# Antibody variants against a CPXCG motif-containing cysteine-rich protein

The target is a CPXCG motif-containing cysteine-rich protein from Campylobacterales.

Target sequence: MKEIYIQCPYCLQAISIFLEYKNFGFQTKIDNCKFCKKPIEVSYIVENNEIKTYSYNSIEENVKSI

Starting antibody Fv, numbered sequentially along each chain: VH: QVQLVQSGAEVKKPGASVKVSCKAFGYTLANDTIHWVRQAPGQGLEWVGWISFKFDLTNYAQKFQGRVTMTRDTSISTAYMELSRLRSDDTAVYYCARQIIHLTRLDIWGQGTMVTVSS VL: DIQMTQSPSSVSASVGDRVTIACRASESIVDFLNWYQQRPGKAPQLLIYAADILRSGVPSRFSGSGSGTDFTLTINSLQPEDFATYYCQQTWTASYTFGGGTKLEIK

In silico complex, binder last:
């Protein structure tokens, strides 16, 4: 696993995220911020057993009903 | 062509309150965080706090806890900072600055608002 | 709270000189460090983020380095417009604290 540091999009605390890099291609995972407990979606691309790029976003948007 | 424009200079007496505004032009402050940073004459930058527009969450420096309130009005892309129980050492230029969500930096700054507290 | 200590507090230098400014964090902030330039009477401007990444449009004579607790800003071949005050800022915690600043003056 590889450790990356991101800023929580909710509380702005820096947090560690651990990424699996054995599987080729596009990957996603959901981690909760250890400080504010809110869910973060992390998306990343693996090539040659390396993480080439990653991004993350909040999930708790106010998208309730149509 | 994003710009943050702050309200004009203020002169206040000790014990009063001040409310500074910071309005975004050329951009809508829907997903960003606005930081407030002050600078006393001849001194360095002091972080006051931030407000998240997306989540309406705030964080204040311990020094200002209980005296500062940060609010936002998303319909007009405007942030506010109110500082109460003013004293002479609150005399400073107060800046607002933008942080785009996910980016750990202050990329656009307002022009600053001079707040003078004198008897 | 993370304390950010800058040194020196001021430095005198000539156009063409190489200047190095130090910033130390009271605990590890990994690479969550920004550098700002403030010219007299102006708002600060972002120069460098993530310790060593230049903001678009910043001249290549500026560089940042470091990780953990010790960081440096280097200006190669000073230009007249570089005489300003420089601030580091940690963004590791949600309390985005600044260093005390380093004033760069013409000798």
């Amino acid at each position: 696993m590889k450790e990356i540091y991101i800023q929580c999009p909710y509380c702005l605390q820096a947090i560690s995220i651990f990424l699996e890099y054995k599987n080729f291609g596009f990957q996603t995972k959901i981690d909760n911020c250890k400080f504010c407990k809110k869910p973060i979606e992390v998306s990343y691309i693996v090539e040659n057993n390396e993480i080439k790029t990653y991004s993350y976003n909040s999930i708790e948007e106010n998208v309730k009903s149509i | 062509q994003v710009q943050l424009v702050q309200s004009g200079a203020e002169v206040k007496k000790p014990g009063a309150s001040v409310k500074v505004s910071c309005k975004a032009f050329g951009y809508t402050l829907a997903n960003d965080t606005i930081h407030w940073v002050r600078q006393a004459p001849g001194q360095g930058l002091e972080w006051v706090g931030w407000i998240s527009f997306k989540f309406d969450l705030t964080n204040y420096a311990q020094k200002f806890q209980g005296r500062v309130t940060m609010t936002r009005d998303t319909s007009i892309s405007t942030a506010y900072m109110e500082l109460s129980r003013l004293r002479s050492d609150d005399t400073a230029v107060y800046y607002c600055a933008r942080q785009i969500i996910h980016l750990t930096r202050l990329d656009i700054w307002g022009q600053g608002t001079m707040v003078t507290v004198s008897s | 709270d993370i304390q950010m200590t800058q040194s020196p507090s001021s430095v005198s230098a000539s156009v063409g000189d190489r200047v190095t400014i130090a910033c130390r964090a009271s605990e590890s902030i990994v690479d969550f460090l920004n550098w700002y330039q403030q010219r007299p009477g102006k708002a600060p401007q972002l120069l460098i983020y993530a310790a060593d990444i230049l903001r678009s449009g910043v001249p290549s004579r500026f560089s940042g380095s470091g990780s953990g607790t010790d960081f440096t800003l280097t200006i190669n071949s000073l230009q007249p417009e570089d005489f300003a005050t420089y601030y580091c800022q940690q963004t590791w915690t949600a309390s985005y604290t600044f260093g005390g600043g380093t004033k760069l003056e013409i000798k």

Every structure and outcome here comes from computational prediction, and none is measured in an experiment.

## CDR-H2 and the light-chain loops

Problem: In the starting design, the first baseline, heavy-chain F55 rests against target Y10 and S58. Light-chain A94 contacts target L12 and Q13, and its backbone hydrogen bonds to Q13. What happens when heavy-chain F55P and light-chain A94K are combined?

Solution: The variant ranks far worse, and neither change is kept. It has no reliably modelled position on the target. Proline may distort the loop while removing an aromatic contact, and lysine may be too long for its site, but their effects cannot be separated.

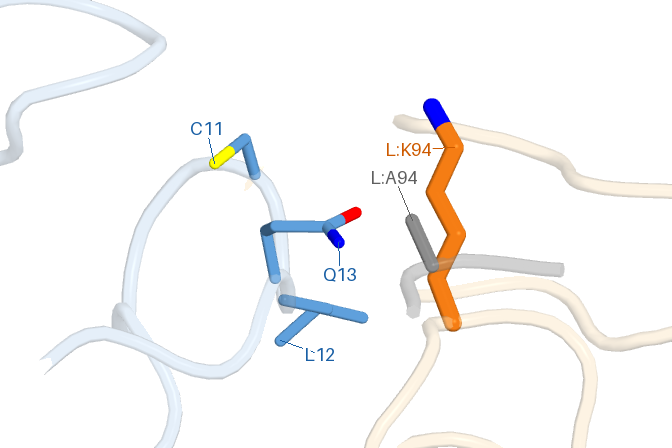
Light-chain A94K is shown near target C11, L12 and Q13, with the old side chain gray, the new one orange and target residues blue. Each close-up shows one of several predicted models, with close polar atoms joined by dashes; the text goes by what most predictions agree on, which may be fewer bonds.

Problem: Heavy-chain F55Y adds a hydroxyl to the ring lying against target Y10 and S58. How does it compare?

Solution: It scores below the baseline, so F55 stays. The tyrosine still meets target Y10, but hydrogen bonds to S58 instead of packing against it. That bond may not repay the cost of drawing a hydroxyl out of water.

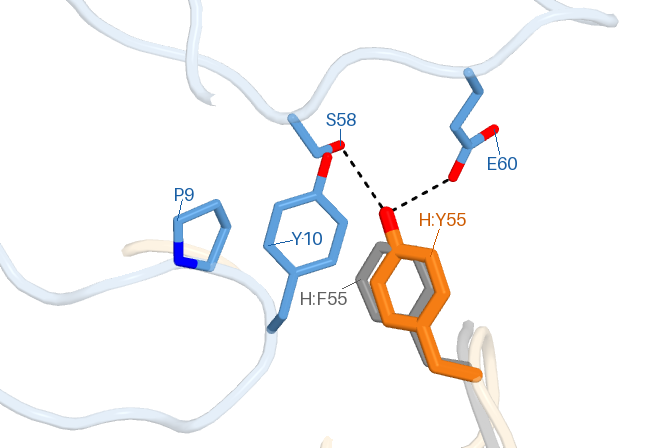
Heavy-chain F55Y is shown with target P9, Y10, S58 and E60.

Problem: Light-chain F32, in CDR-L1, lies against target Y5 and A14. What does the small, polar side chain of F32S do here?

Solution: This variant is predicted to bind far worse and is dropped. Its placement is too uncertain to show contacts, but serine probably leaves bare the nonpolar surface that the ring covers.

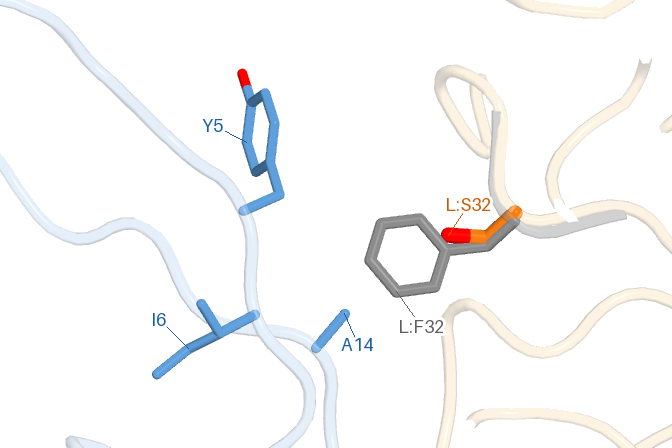
Light-chain F32S is laid onto the baseline's pose beside target Y5, I6 and A14.

Problem: Light-chain W92, in CDR-L3, also covers target Y5 and A14, and its backbone hydrogen bonds to that of A14. What follows from the smaller ring of W92Y?

Solution: The two rank about level, and the baseline keeps W92. Tyrosine preserves the packing and the backbone bond, while heavy-chain K54 gains a salt bridge to target E60. Either ring seems adequate here.

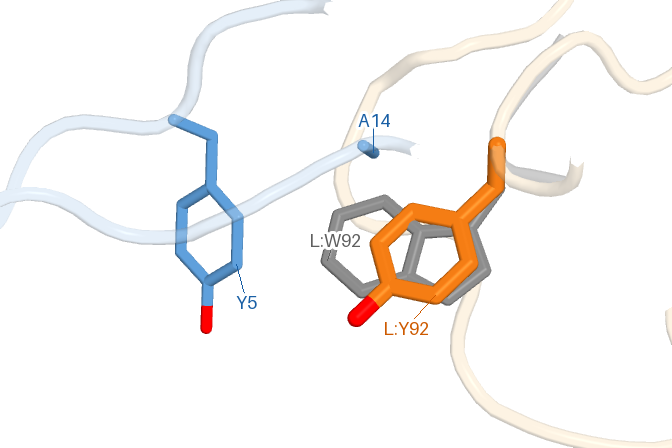
Light-chain W92Y is shown with target Y5 and A14.

## The heavy-chain loops around target Q7 to L12

Problem: Heavy-chain H102, in CDR-H3, contacts target P9 and Y56, hydrogen bonds to N57, and bonds through its backbone to Y56. What happens when H102G removes the side chain?

Solution: The variant ranks better and becomes the baseline. The glycine backbone hydrogen bonds to target Q7 and Y56, and heavy-chain T33 now meets target L12. Histidine's bulk may keep the loop from settling, despite the contacts it makes.

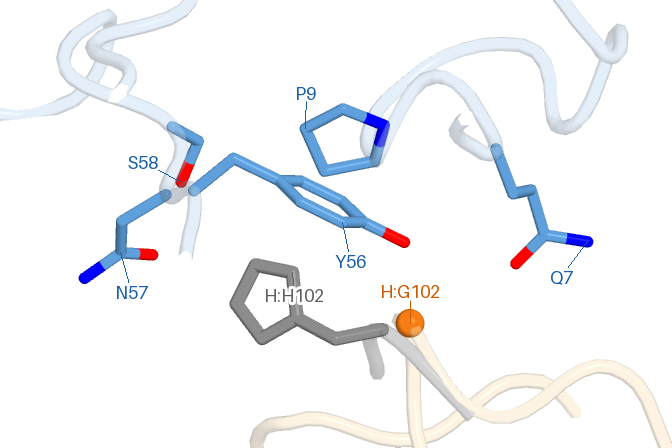
Heavy-chain H102G is shown with target Q7, P9, Y56, N57 and S58.

Problem: Heavy-chain T33, in CDR-H1, touches target L12, while heavy-chain S52, in CDR-H2, has no consistent partner on the target. How do T33V and S52N fare together?

Solution: They score above the baseline, and both are carried forward. V33 stays against target L12, and N52 hydrogen bonds to the backbone of target P9 and Y10, although heavy-chain G102 loses its bond to Q7. Valine plausibly suits a leucine neighbor, and asparagine reaches farther than serine, but neither change can be credited alone.

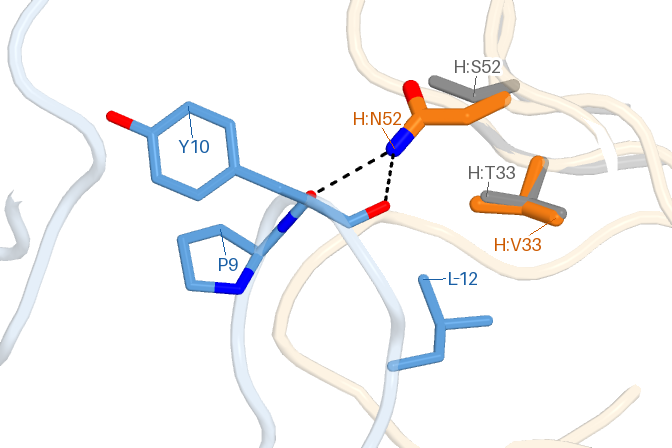
Heavy-chain S52N and T33V are shown with target P9, Y10 and L12.

## Side chains facing the target's strands

Problem: Light-chain F32L replaces the ring against target Y5 and A14 with a branched, nonpolar side chain. How does that rank?

Solution: It ranks worse, and F32 remains. Leucine only grazes target A14 and loses the contact with Y5. Being hydrophobic is apparently not enough without the ring's reach and flat face.

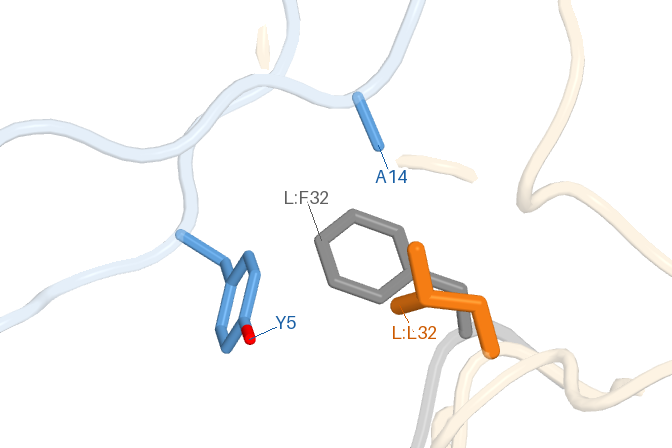
Light-chain F32L is shown with target Y5 and A14.

Problem: What about light-chain F32Y, which adds a hydroxyl to the ring contacting target Y5 and A14?

Solution: The variant is predicted to bind worse and is set aside. Tyrosine still lies against target Y5 but no longer against A14. The ring may shift to accommodate its polar tip.

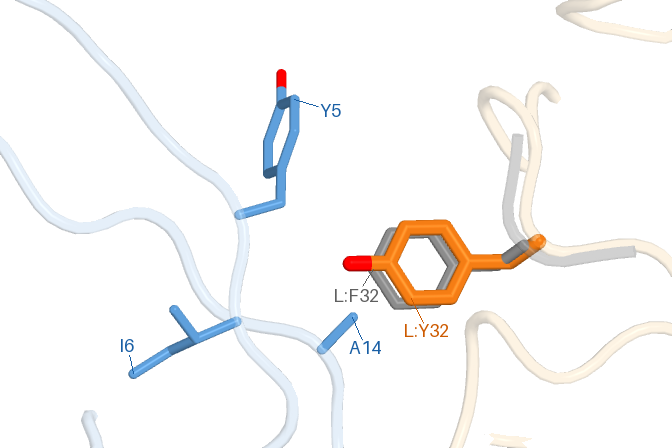
Light-chain F32Y is shown with target Y5, I6 and A14.

Problem: Heavy-chain T104, in CDR-H3, sits against target Q7. What is the effect of a longer side chain, T104Q?

Solution: It scores below the baseline, which keeps T104. Glutamine still contacts target Q7, but light-chain F32 loses its contact with target A14. The extra length may nudge the target and disturb packing nearby.

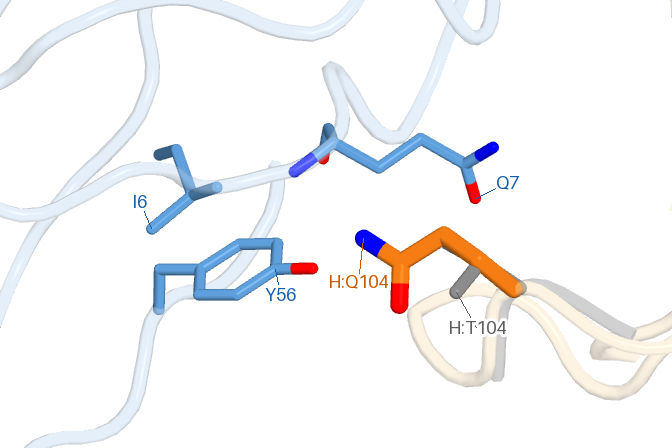
Heavy-chain T104Q is shown with target I6, Q7 and Y56.

## Heavy-chain neighbors of target P9

Problem: Heavy-chain N52 hydrogen bonds to the backbone of target P9 and Y10. What happens with the large aromatic side chain of N52W?

Solution: The variant ranks far worse, so N52 stays. The prediction yields no dependable arrangement of the complex. Tryptophan lacks asparagine's amide and probably crowds this target loop.

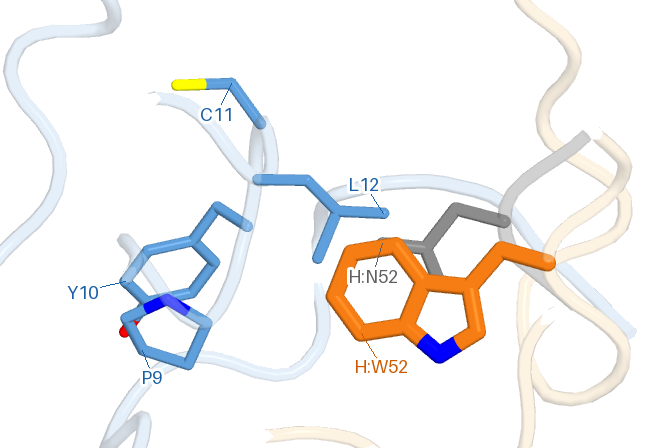
Heavy-chain N52W is shown with target P9, Y10, C11 and L12.

Problem: Heavy-chain I101, in CDR-H3, leans on target P9. How does I101Y compare?

Solution: It is predicted to bind worse and is not kept. Tyrosine retains the P9 contact and adds hydrogen bonds to target N57 and S58, including the S58 backbone. These contacts do not explain the decline, and they show that extra hydrogen bonds need not raise a ranking.

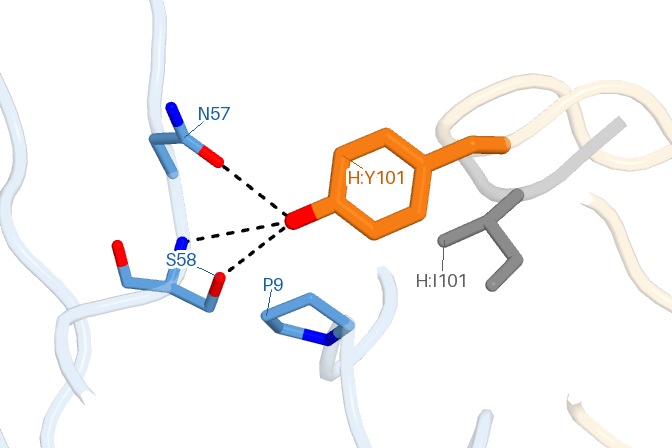
Heavy-chain I101Y is shown with target P9, N57 and S58.

## The light-chain surface and the heavy-chain contact with target Y56

Problem: Light-chain F32 covers target Y5 and A14, and light-chain Y96, in CDR-L3, hydrogen bonds to target Q7. What comes of pairing F32Y with Y96W?

Solution: The pair ranks worse, leaving the baseline unchanged. Y32 contacts target Y5 and A14 and bonds to the Y5 backbone, while W96 only brushes Q7. Losing the Q7 bond may matter, but F32Y also ranks worse alone, so the share due to Y96W is unclear.

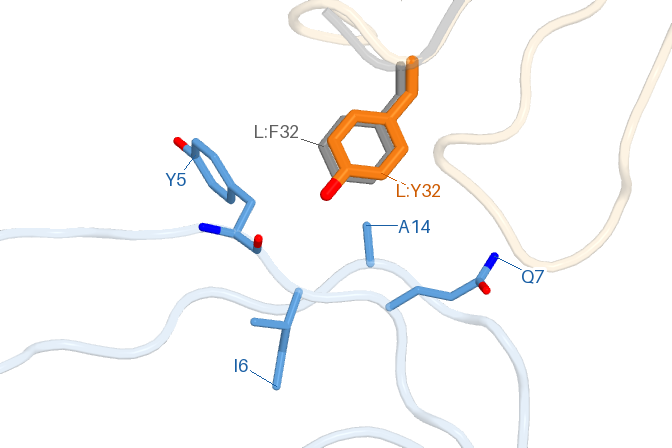
Light-chain F32Y is shown with target Y5, I6, Q7 and A14.

Problem: In the current baseline, heavy-chain G102 makes only faint contact with target Q7 and Y56. What does adding a side chain through G102N do?

Solution: The variant is predicted to bind better and becomes the baseline. N102 rests against target Y56, with hydrogen bonds involving its own backbone and that of Y56. A compact amide may engage this strand without the crowding suspected for histidine.

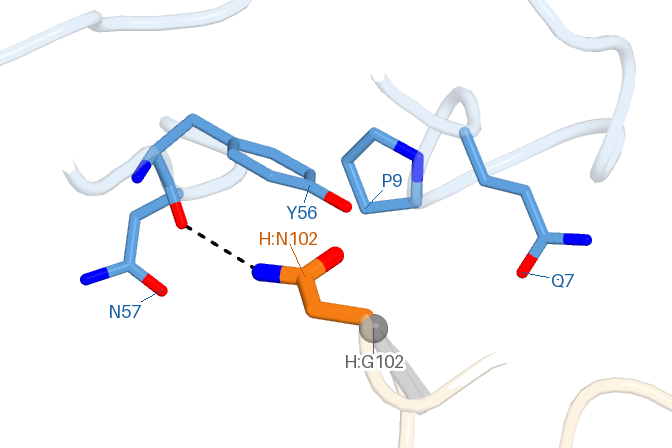
Heavy-chain G102N is shown with target Q7, P9, Y56 and N57.

Problem: Heavy-chain V33 contacts target L12, and heavy-chain N102 touches and hydrogen bonds to target Y56. What if V33E and N102D make both positions acidic?

Solution: The result scores far below the baseline, and both changes are discarded. No trustworthy model of the complex emerges. Burying a charge beside leucine is probably costly, and aspartate lacks asparagine's side-chain hydrogen bond donor. Either change or both could be responsible.

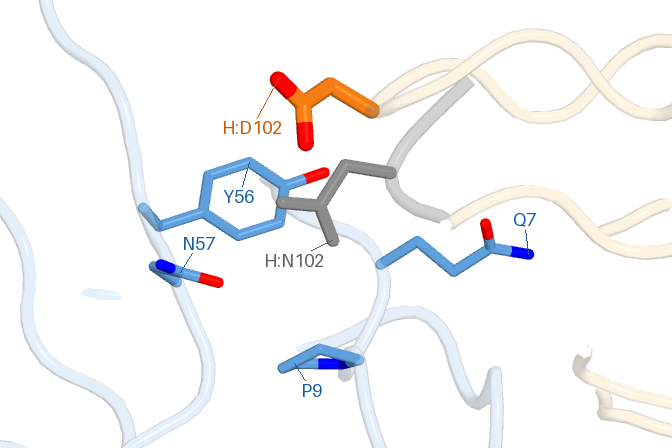
Heavy-chain N102D is shown with target Q7, P9, Y56 and N57.

Problem: Light-chain T93, in CDR-L3, skims target L12 and Q13. How does T93N fare?

Solution: The ranking is essentially unchanged, and T93 is retained. Asparagine makes the same glancing contacts, suggesting that neither side chain contributes much.

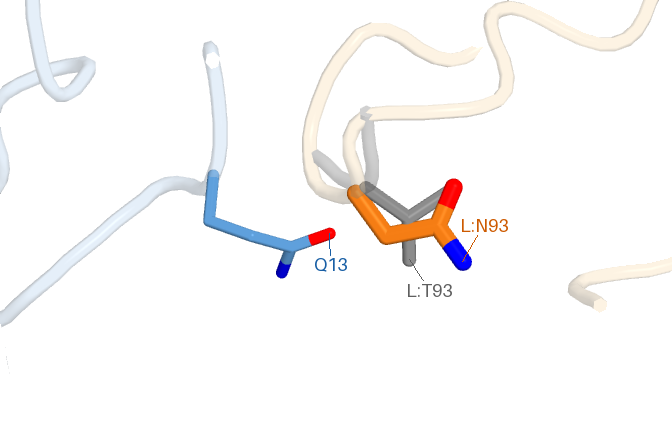
Light-chain T93N is shown with target Q13.

Problem: Light-chain F32R puts a long, positively charged side chain where the ring meets target Y5 and A14. What is the result?

Solution: It ranks worse, so the baseline keeps F32. Arginine hydrogen bonds to the backbone of target Y5 but loses the packing against Y5 and A14. The polar bond seems a poor trade for that nonpolar contact.

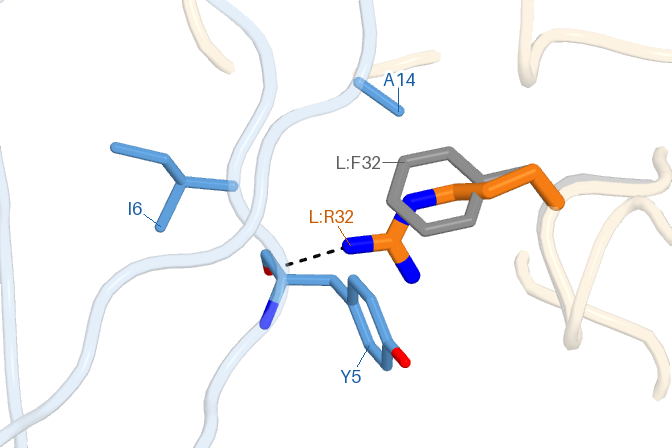
Light-chain F32R is shown with target Y5, I6 and A14.

## The whole interface

The best design overall carries heavy-chain T33V, S52N and H102N, the last reached by way of glycine. It ranks far better than the start, and its interface is predicted with confidence.

Final sequence: VH: QVQLVQSGAEVKKPGASVKVSCKAFGYTLANDVIHWVRQAPGQGLEWVGWINFKFDLTNYAQKFQGRVTMTRDTSISTAYMELSRLRSDDTAVYYCARQIINLTRLDIWGQGTMVTVSS VL: DIQMTQSPSSVSASVGDRVTIACRASESIVDFLNWYQQRPGKAPQLLIYAADILRSGVPSRFSGSGSGTDFTLTINSLQPEDFATYYCQQTWTASYTFGGGTKLEIK

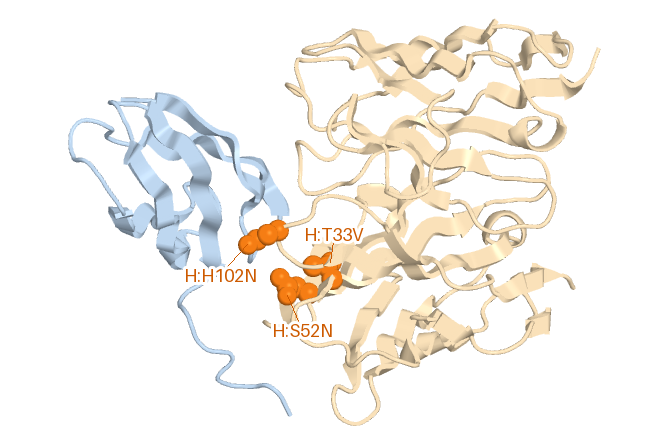
The whole final complex is shown with the target pale blue, the binder pale orange and the side chains that differ from the start as orange spheres.

Over target Y5 and A14, the predictions favor aromatic packing. Light-chain position 32 does best with phenylalanine, ahead of serine, leucine, tyrosine and arginine, while position 92 accepts tryptophan or tyrosine. Light-chain V30 adds contact with target Y5, and light-chain A94 with target L12 and Q13.

Around target P9 to L12, they favor nonpolar side chains alongside a small amide that reaches the target backbone. Heavy-chain V33, W50, F55, L57 and I101 supply the packing, and heavy-chain N52 supplies the hydrogen bonds. W50 and L57 are never varied, so their roles rest on modelled contacts alone.

At target Y56, the predictions prefer asparagine in heavy-chain position 102, followed by glycine and then histidine. Target Q7 is met by hydrogen bonds from heavy-chain Q99 and light-chain Y96, and by the compact heavy-chain T104.

The predictions disfavor the bulkier replacements tried at heavy-chain 52, 101 and 104, and an added hydroxyl on heavy-chain F55 or light-chain F32. They strongly disfavor the acidic pair at heavy-chain 33 and 102, as well as heavy-chain P55 combined with light-chain K94. Overall, they favor preserving close packing and adding hydrogen bonds through side chains small enough to fit.